Designing a minibinder against Cys-tRNA(Pro)/Cys-tRNA(Cys) deacylase

An arginine in a loop stands out at this site on the Anaerococcus Cys-tRNA(Pro)/Cys-tRNA(Cys) deacylase, alongside helices that mix nonpolar and acidic side chains.

Target sequence: MKKEIKTNAMRILDNLNIDYEHVDYELEGDFTSAVDIAEKTHEDIDIVYKTLATISKDKEVFVLVIPAADSIDFKKAARACGVKSLSMLHLKDLKKTVGYERGATTAIAMKKDYPVVLDEKARNHNIIKVSAGKIGHGLKLRPDDFIKATKGKYEDITQ

Starting 65-residue binder: DDLEETNPEFYQFLLEAWRYLYKEKGKSLKEIRRVVRFLAWKYGGDASEEEIERALDKLQREVLQ

Computed backbone of the complex, before any changes:
């Protein structure tokens, strides 16, 4: 029996008494894993959300959580964040800024309390899936609970 | 940069995922691109959005041949 893995994000959710499902499938990988990951990703693609770090001209970091298949609308995102403009945080600065690599970034347990914006389309789902903070680990939870855990807000920030 | 040249094992991983969804599951090219784009972003290291889109075009051509 595998030992249960608890990431920092899961510990935060536990302390808040938030219900979530831990999904552990993304790195059981070899040849069979490519097929398995493809099938599971396809099943979930509409509820999979990616976490993107952005930065303003004044070097303020904003964390945007959007559907995996969508792209940031930087004009809408800047307005939602109350800044003149936003751009992607350069990948080389990501880990030192938020504490995670691309693909493993979770807004629930970042290095600092950066502002979090969840794309408003998330309201249309009972459950969304986000990274748990470690490659191969995901979290399914209610969007309102994600907002609670991150102290974030909903805004329309995608194209 | 060309993802097949810089990371051939990962390119092969994406190709296998694409072939499975296309040939075994009969999914549309639009739906497959959505899935594979996300996989390329999540697991593709520092690949840019433009590099990912070029890789998706190449993958699609290869699978349809």
């Amino acid at each position: 029996m595998k030992k249960e893995i608890k990431t920092n994000a899961m510990r935060i959710l536990d302390n808040l008494n938030i219900d979530y499902e831990h999904v552990d499938y993304e790195l059981e990988g070899d040849f069979t894993s490519a097929v398995d990951i493809a099938e599971k990703t396809h099943e979930d693609i509409d509820i999979v959300y990616k976490t993107l770090a952005t930065i303003s001209k004044d070097k303020e970091v904003f964390v945007l959580v959007i559907p995996a298949a969508d792209s940031i609308d930087f004009k809408k995102a800047a307005r939602a964040c109350g800044v003149k403009s936003l751009s992607m945080l350069h990948l080389k600065d990501l880990k030192k800024t938020v504490g995670y690599e691309r693909g493993a970034t979770t807004a629930i347990a970042m290095k600092k309390d950066y502002p979090v914006v969840l794309d408003e389309k998330a309201r249309n789902h009972n459950i969304i899936k986000v990274s748990a903070g470690k490659i191969g680990h995901g979290l399914k939870l209610r969007p309102d609970d994600f907002i609670k855990a991150t102290k974030g807000k909903y805004e329309d920030i995608t194209q | 940069d060309d993802l097949e040249e810089t990371n051939p094992e990962f390119y092969q991983f994406l190709l296998e995922a694409w072939r499975y969804l296309y040939k075994e599951k009969g999914k549309s090219l639009k739906e497959i691109r959505r899935v594979v784009r996300f996989l390329a972003w999540k697991y593709g290291g520092d690949a840019s959005e433009e590099e990912i889109e070029r890789a998706l075009d190449k993958l699609q051509r290869e699978v349809l041949q």

All structures and effects described here are computed predictions, judged at the interface, and none is measured. Each mutant is made from the template, the best design so far, and compared with it. Residues belong to the binder unless marked as the target's.

1. Problem: What does K to R at position 30, in helix 2, do? Solution: Predicted binding is about the same, and the template stays. Neither side chain keeps steady contact with the target, and both are positive.

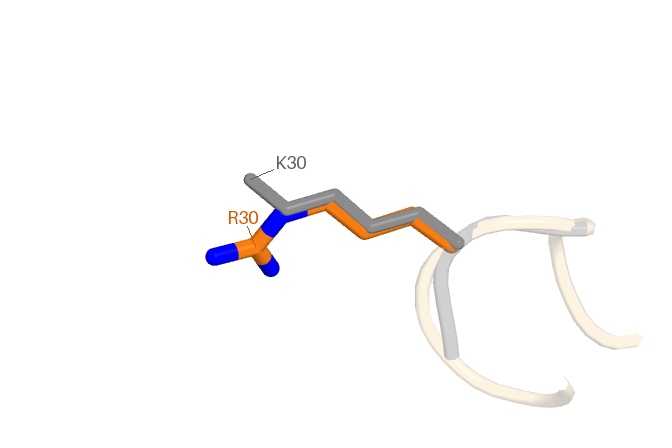
K to R at position 30, with the old side chain gray and the new orange; target residues, otherwise blue, are too distant to draw. Each close-up shows one of several predicted models, with close polar atoms joined by dashes; the discussion ignores those that don't recur across predictions.

2. Problem: How does L to F at position 21, in helix 1, fare? Solution: It is expected to reduce affinity and is dropped. L21 rests against target A38 and H42, and the ring also reaches target E39. Elsewhere, L39 meets target A38, but K42 loses its hydrogen bond to the backbone of target G103. The extra bulk may shift the binder.

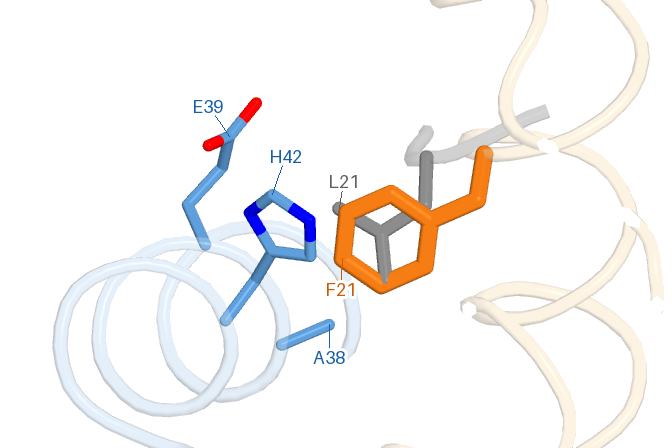
L to F at position 21, with target A38, E39 and H42.

3. Problem: What follows from R to W at position 34 and F to Q at position 38, in helix 2, plus G to W at position 45, in the next loop? Solution: This mutant is less likely to bind, by the model, and cannot be placed reliably. In the template, R34 forms a salt bridge with target D46, and F38 nestles among target T41, I45, V48 and A68. Removing that charge or ring could hurt, as could crowding the loop.

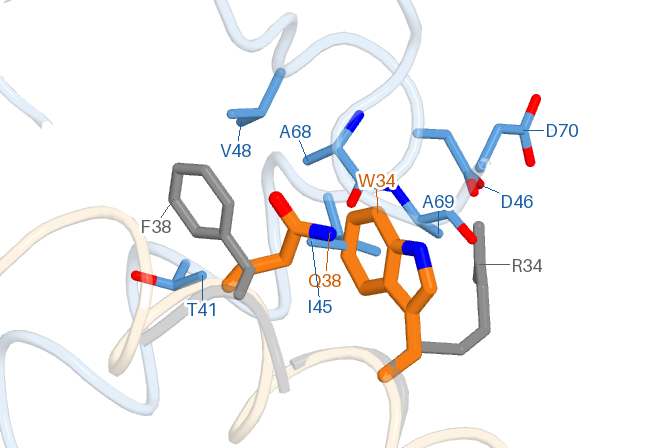
F to Q at position 38 and R to W at position 34, overlaid on the earlier pose near target I45, D46, V48 and A68.

4. Problem: What about Y to W at position 20, in helix 1? Solution: The swap is predicted to diminish binding. Both rings lie against target V35 and E39. Tryptophan adds target A38 but lacks tyrosine's hydrogen bond to target E39, suggesting that the hydroxyl matters more than added surface.

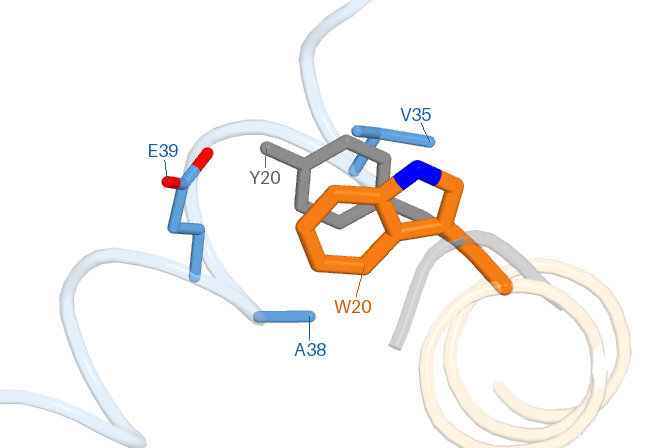
Y to W at position 20, beside target V35, A38 and E39.

5. Problem: How do Y to N at position 20, E to Y at position 31 and W to D at position 41, across helices 1 and 2, combine? Solution: They are expected to reduce affinity sharply, and no dependable pose emerges. E31 only grazed target H42, but Y20 bonded to target E39, and W41 lay against target K50, L52, R102 and G103. Trading both rings for small polar groups may remove too much packing.

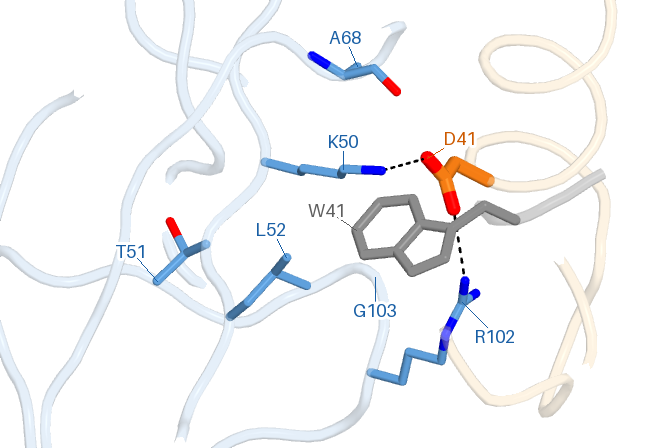
W to D at position 41, with target K50, L52, R102 and G103.

6. Problem: What comes of E to K at position 16, W to A at position 41 and E to D at position 53, one in each helix? Solution: By the model, the mutant is far less likely to bind, and its placement is uncertain. E16 skimmed target A34, while E53 had no lasting contact. The charge reversal or lost ring might contribute, but this mutant cannot separate the swaps.

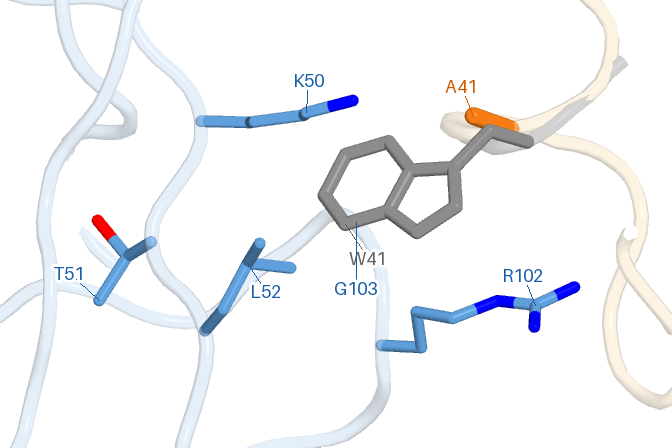
W to A at position 41, overlaid on the earlier pose near target K50, L52, R102 and G103.

7. Problem: What happens with L to A at position 14, in helix 1, W to A at position 41, and A to L at position 47, in the loop? Solution: Expected affinity hardly moves, so the template stays. Position 14 lies off the interface, and position 47 keeps its backbone hydrogen bond to target R102. The tryptophan's contacts vanish, perhaps offset as R34 pairs with target D70 and R37 bonds to the backbone of target A69.

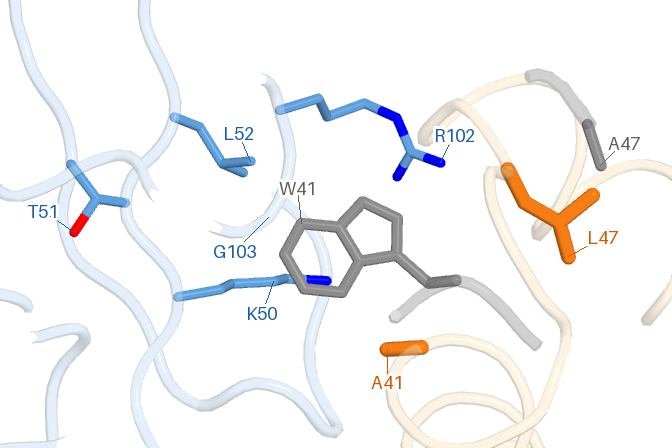
W to A at position 41 and A to L at position 47, with target K50, L52 and R102.

8. Problem: And W to A at position 41 alone? Solution: Predicted binding stays level, and the swap is not kept. Alanine merely brushes target K50, A68 and R102, while R34 and R37 make the same new links. The ring appears dispensable, so its loss alone does not explain mutant 6.

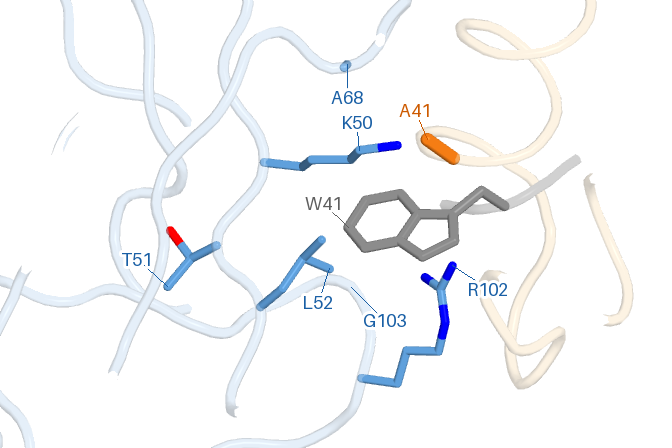
W to A at position 41, facing target K50, L52, A68 and R102.

9. Problem: What does E to V at position 16, in helix 1, do? Solution: It is predicted to boost binding greatly, and this mutant becomes the template. Where glutamate hardly reached target A34, valine packs against it, plausibly a better match for a methyl group. R34 and R37 also gain their links to target D70 and A69, though W41 loses packing with target L52 and R102.

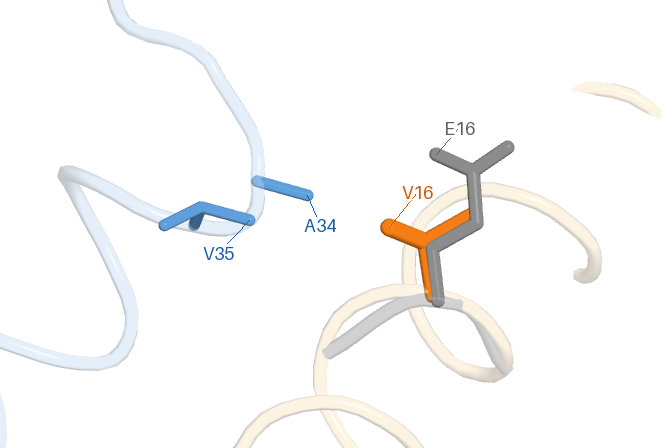
E to V at position 16, near target A34 and V35, with the old binder overlaid on the new pose.

10. Problem: How does L to A at position 59, in helix 3, fare? Solution: The swap is expected to reduce affinity. Neither residue steadily touches the target, yet the arginine links to target D70 and A69 disappear. Leucine may support the fold that positions helix 2.

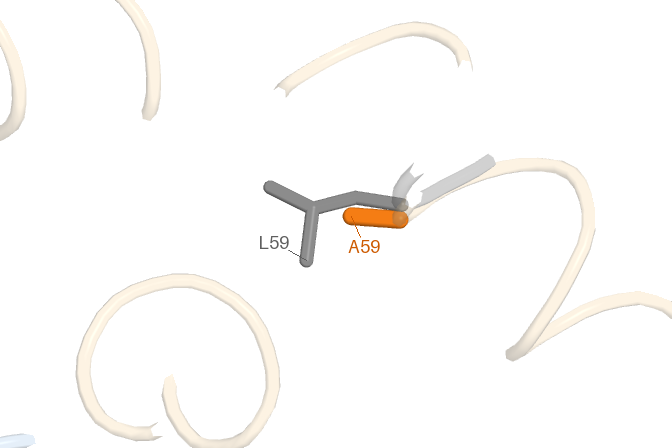
L to A at position 59, with the old binder overlaid on the new pose and no target residue near enough to draw.

11. Problem: What about R to E at position 34, in helix 2? Solution: Binding is predicted to diminish steeply. Glutamate still touches target A69, but the salt bridges to target D46 and D70 are gone, and R37 lets go of target A69 and D70. An acid facing two acids is probably repelled.

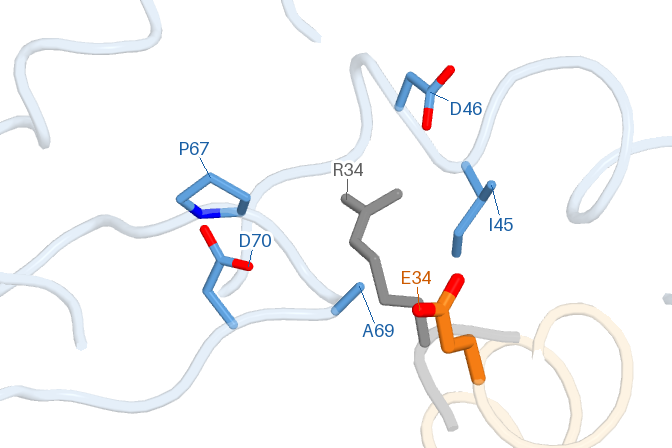
R to E at position 34, with target D46, A69 and D70.

12. Problem: What follows from V to E at position 16, Y to K at position 43, in helix 2, and G to L at position 45? Solution: The mutant is about as likely to bind, by the model, and is not adopted. Position 16 releases target A34, position 43 moves from target I37 to target L27, and L45 retains the backbone bond to target R102. Since valine was favored alone, another swap may be compensating for its loss.

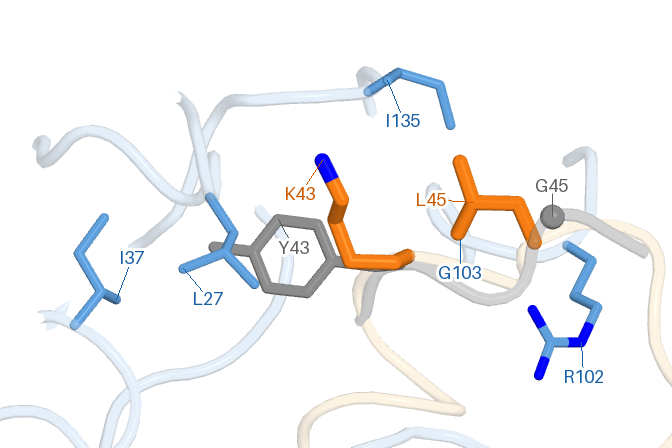
Y to K at position 43 and G to L at position 45, with target L27, I37 and R102.

13. Problem: What does R to F at position 33, in helix 2, do? Solution: Expected affinity is essentially unchanged, and the template stands. Neither side chain settles on the target. F10 meets target F31, while W41 loses its backbone bond to target R102.

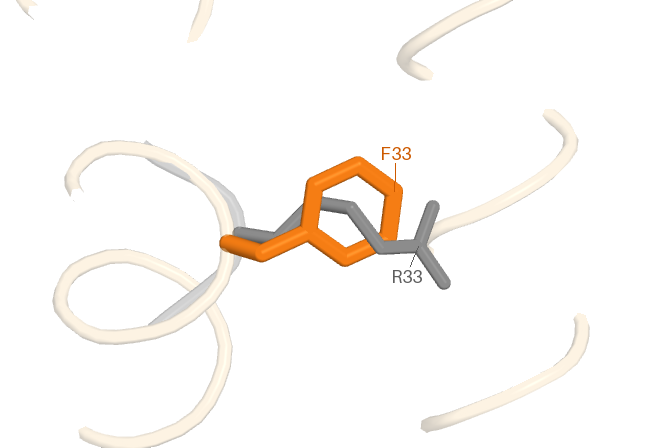
R to F at position 33, with no target residue close enough to show.

14. Problem: How do K to N at position 27, in the loop after helix 1, F to M at position 38 and G to I at position 45 combine? Solution: They are predicted to diminish binding severely. All three positions keep their partners, so the contacts offer little explanation. Flexible methionine may fill the patch around target I45 and V48 less well than a ring, or branched isoleucine may strain its loop.

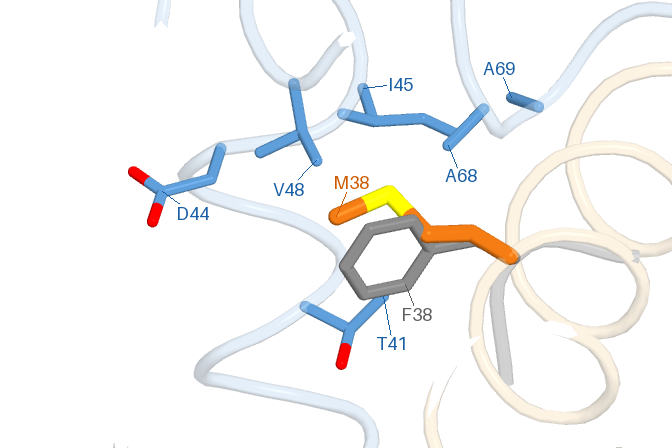
F to M at position 38, among target T41, I45, V48, A68 and A69.

15. Problem: What comes of V to E at position 16, I to T at position 32 and Q to E at position 60, one per helix? Solution: The model makes this mutant much less likely to bind. E16 only brushes target A34, and the arginine links to target D70 and A69 go. Positions 32 and 60 lie off the interface. Losing valine plausibly contributes, and threonine might weaken the fold.

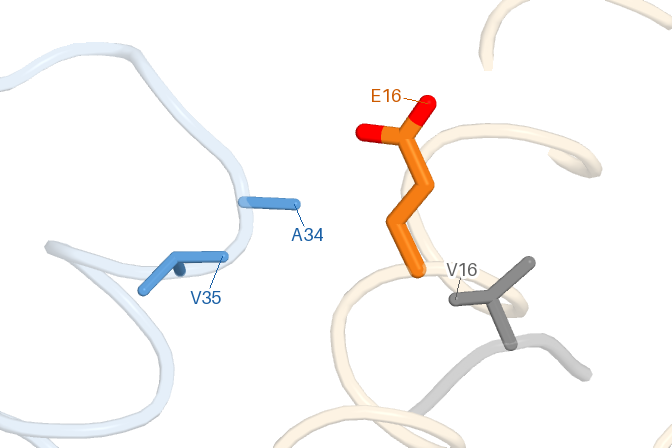
V to E at position 16, beside target A34 and V35.

16. Problem: What happens with V to E at position 16, K to R at position 30 and G to L at position 45? Solution: The set is expected to enhance affinity and becomes the template. E16 just grazes target A34 and V35, and R30 has no steady partner. L45 keeps the backbone bond to target R102, G44 adds another, and E49 packs against target K50. Only L45 separates this design from mutant 1, so leucine probably helps, perhaps by restraining a flexible loop.

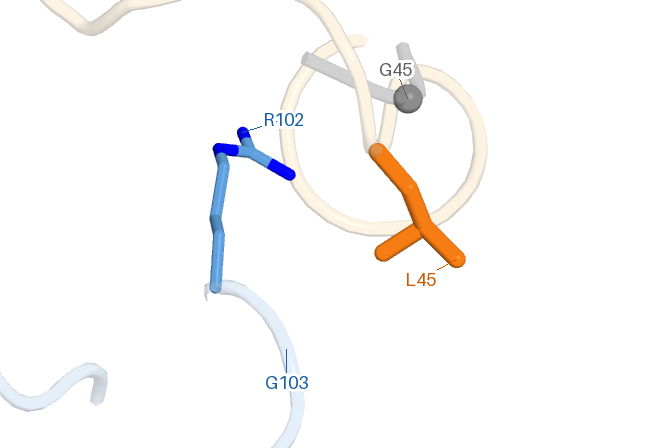
G to L at position 45, with target R102 and G103.

Mutant 16 is the best design overall: DDLEETNPEFYQFLLEAWRYLYKEKGKSLREIRRVVRFLAWKYGLDASEEEIERALDKLQREVLQ

It differs from the start only by R30 and L45. Its modelled interface is confident, and it is predicted to bind far better than the starting binder.

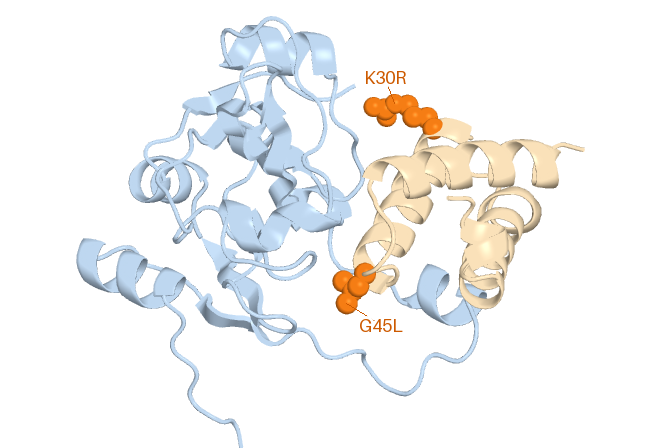
The final complex, with the target pale blue, the binder pale orange and side chains that differ from the start as orange spheres.

The predictions favor positive side chains near the target's aspartates: R34 bridging target D46 and D70, and R37 bonding to the backbone of target A69. Aromatic residues supply packing, with F38 on target I45, V48 and A68, F13 on target A34, Y43 on target I37, and Y20 also bonding to target E39. W41 can give way to alanine at little predicted cost.

Target R102 is held through the binder's backbone at positions 44, 45 and 47, with leucine favored at 45. Valine at 16 is favored alongside G45, but is untested with L45. The predictions disfavor an acid at 34, tryptophan at 20, phenylalanine at 21 and alanine at 59, as well as the combinations that replace F38.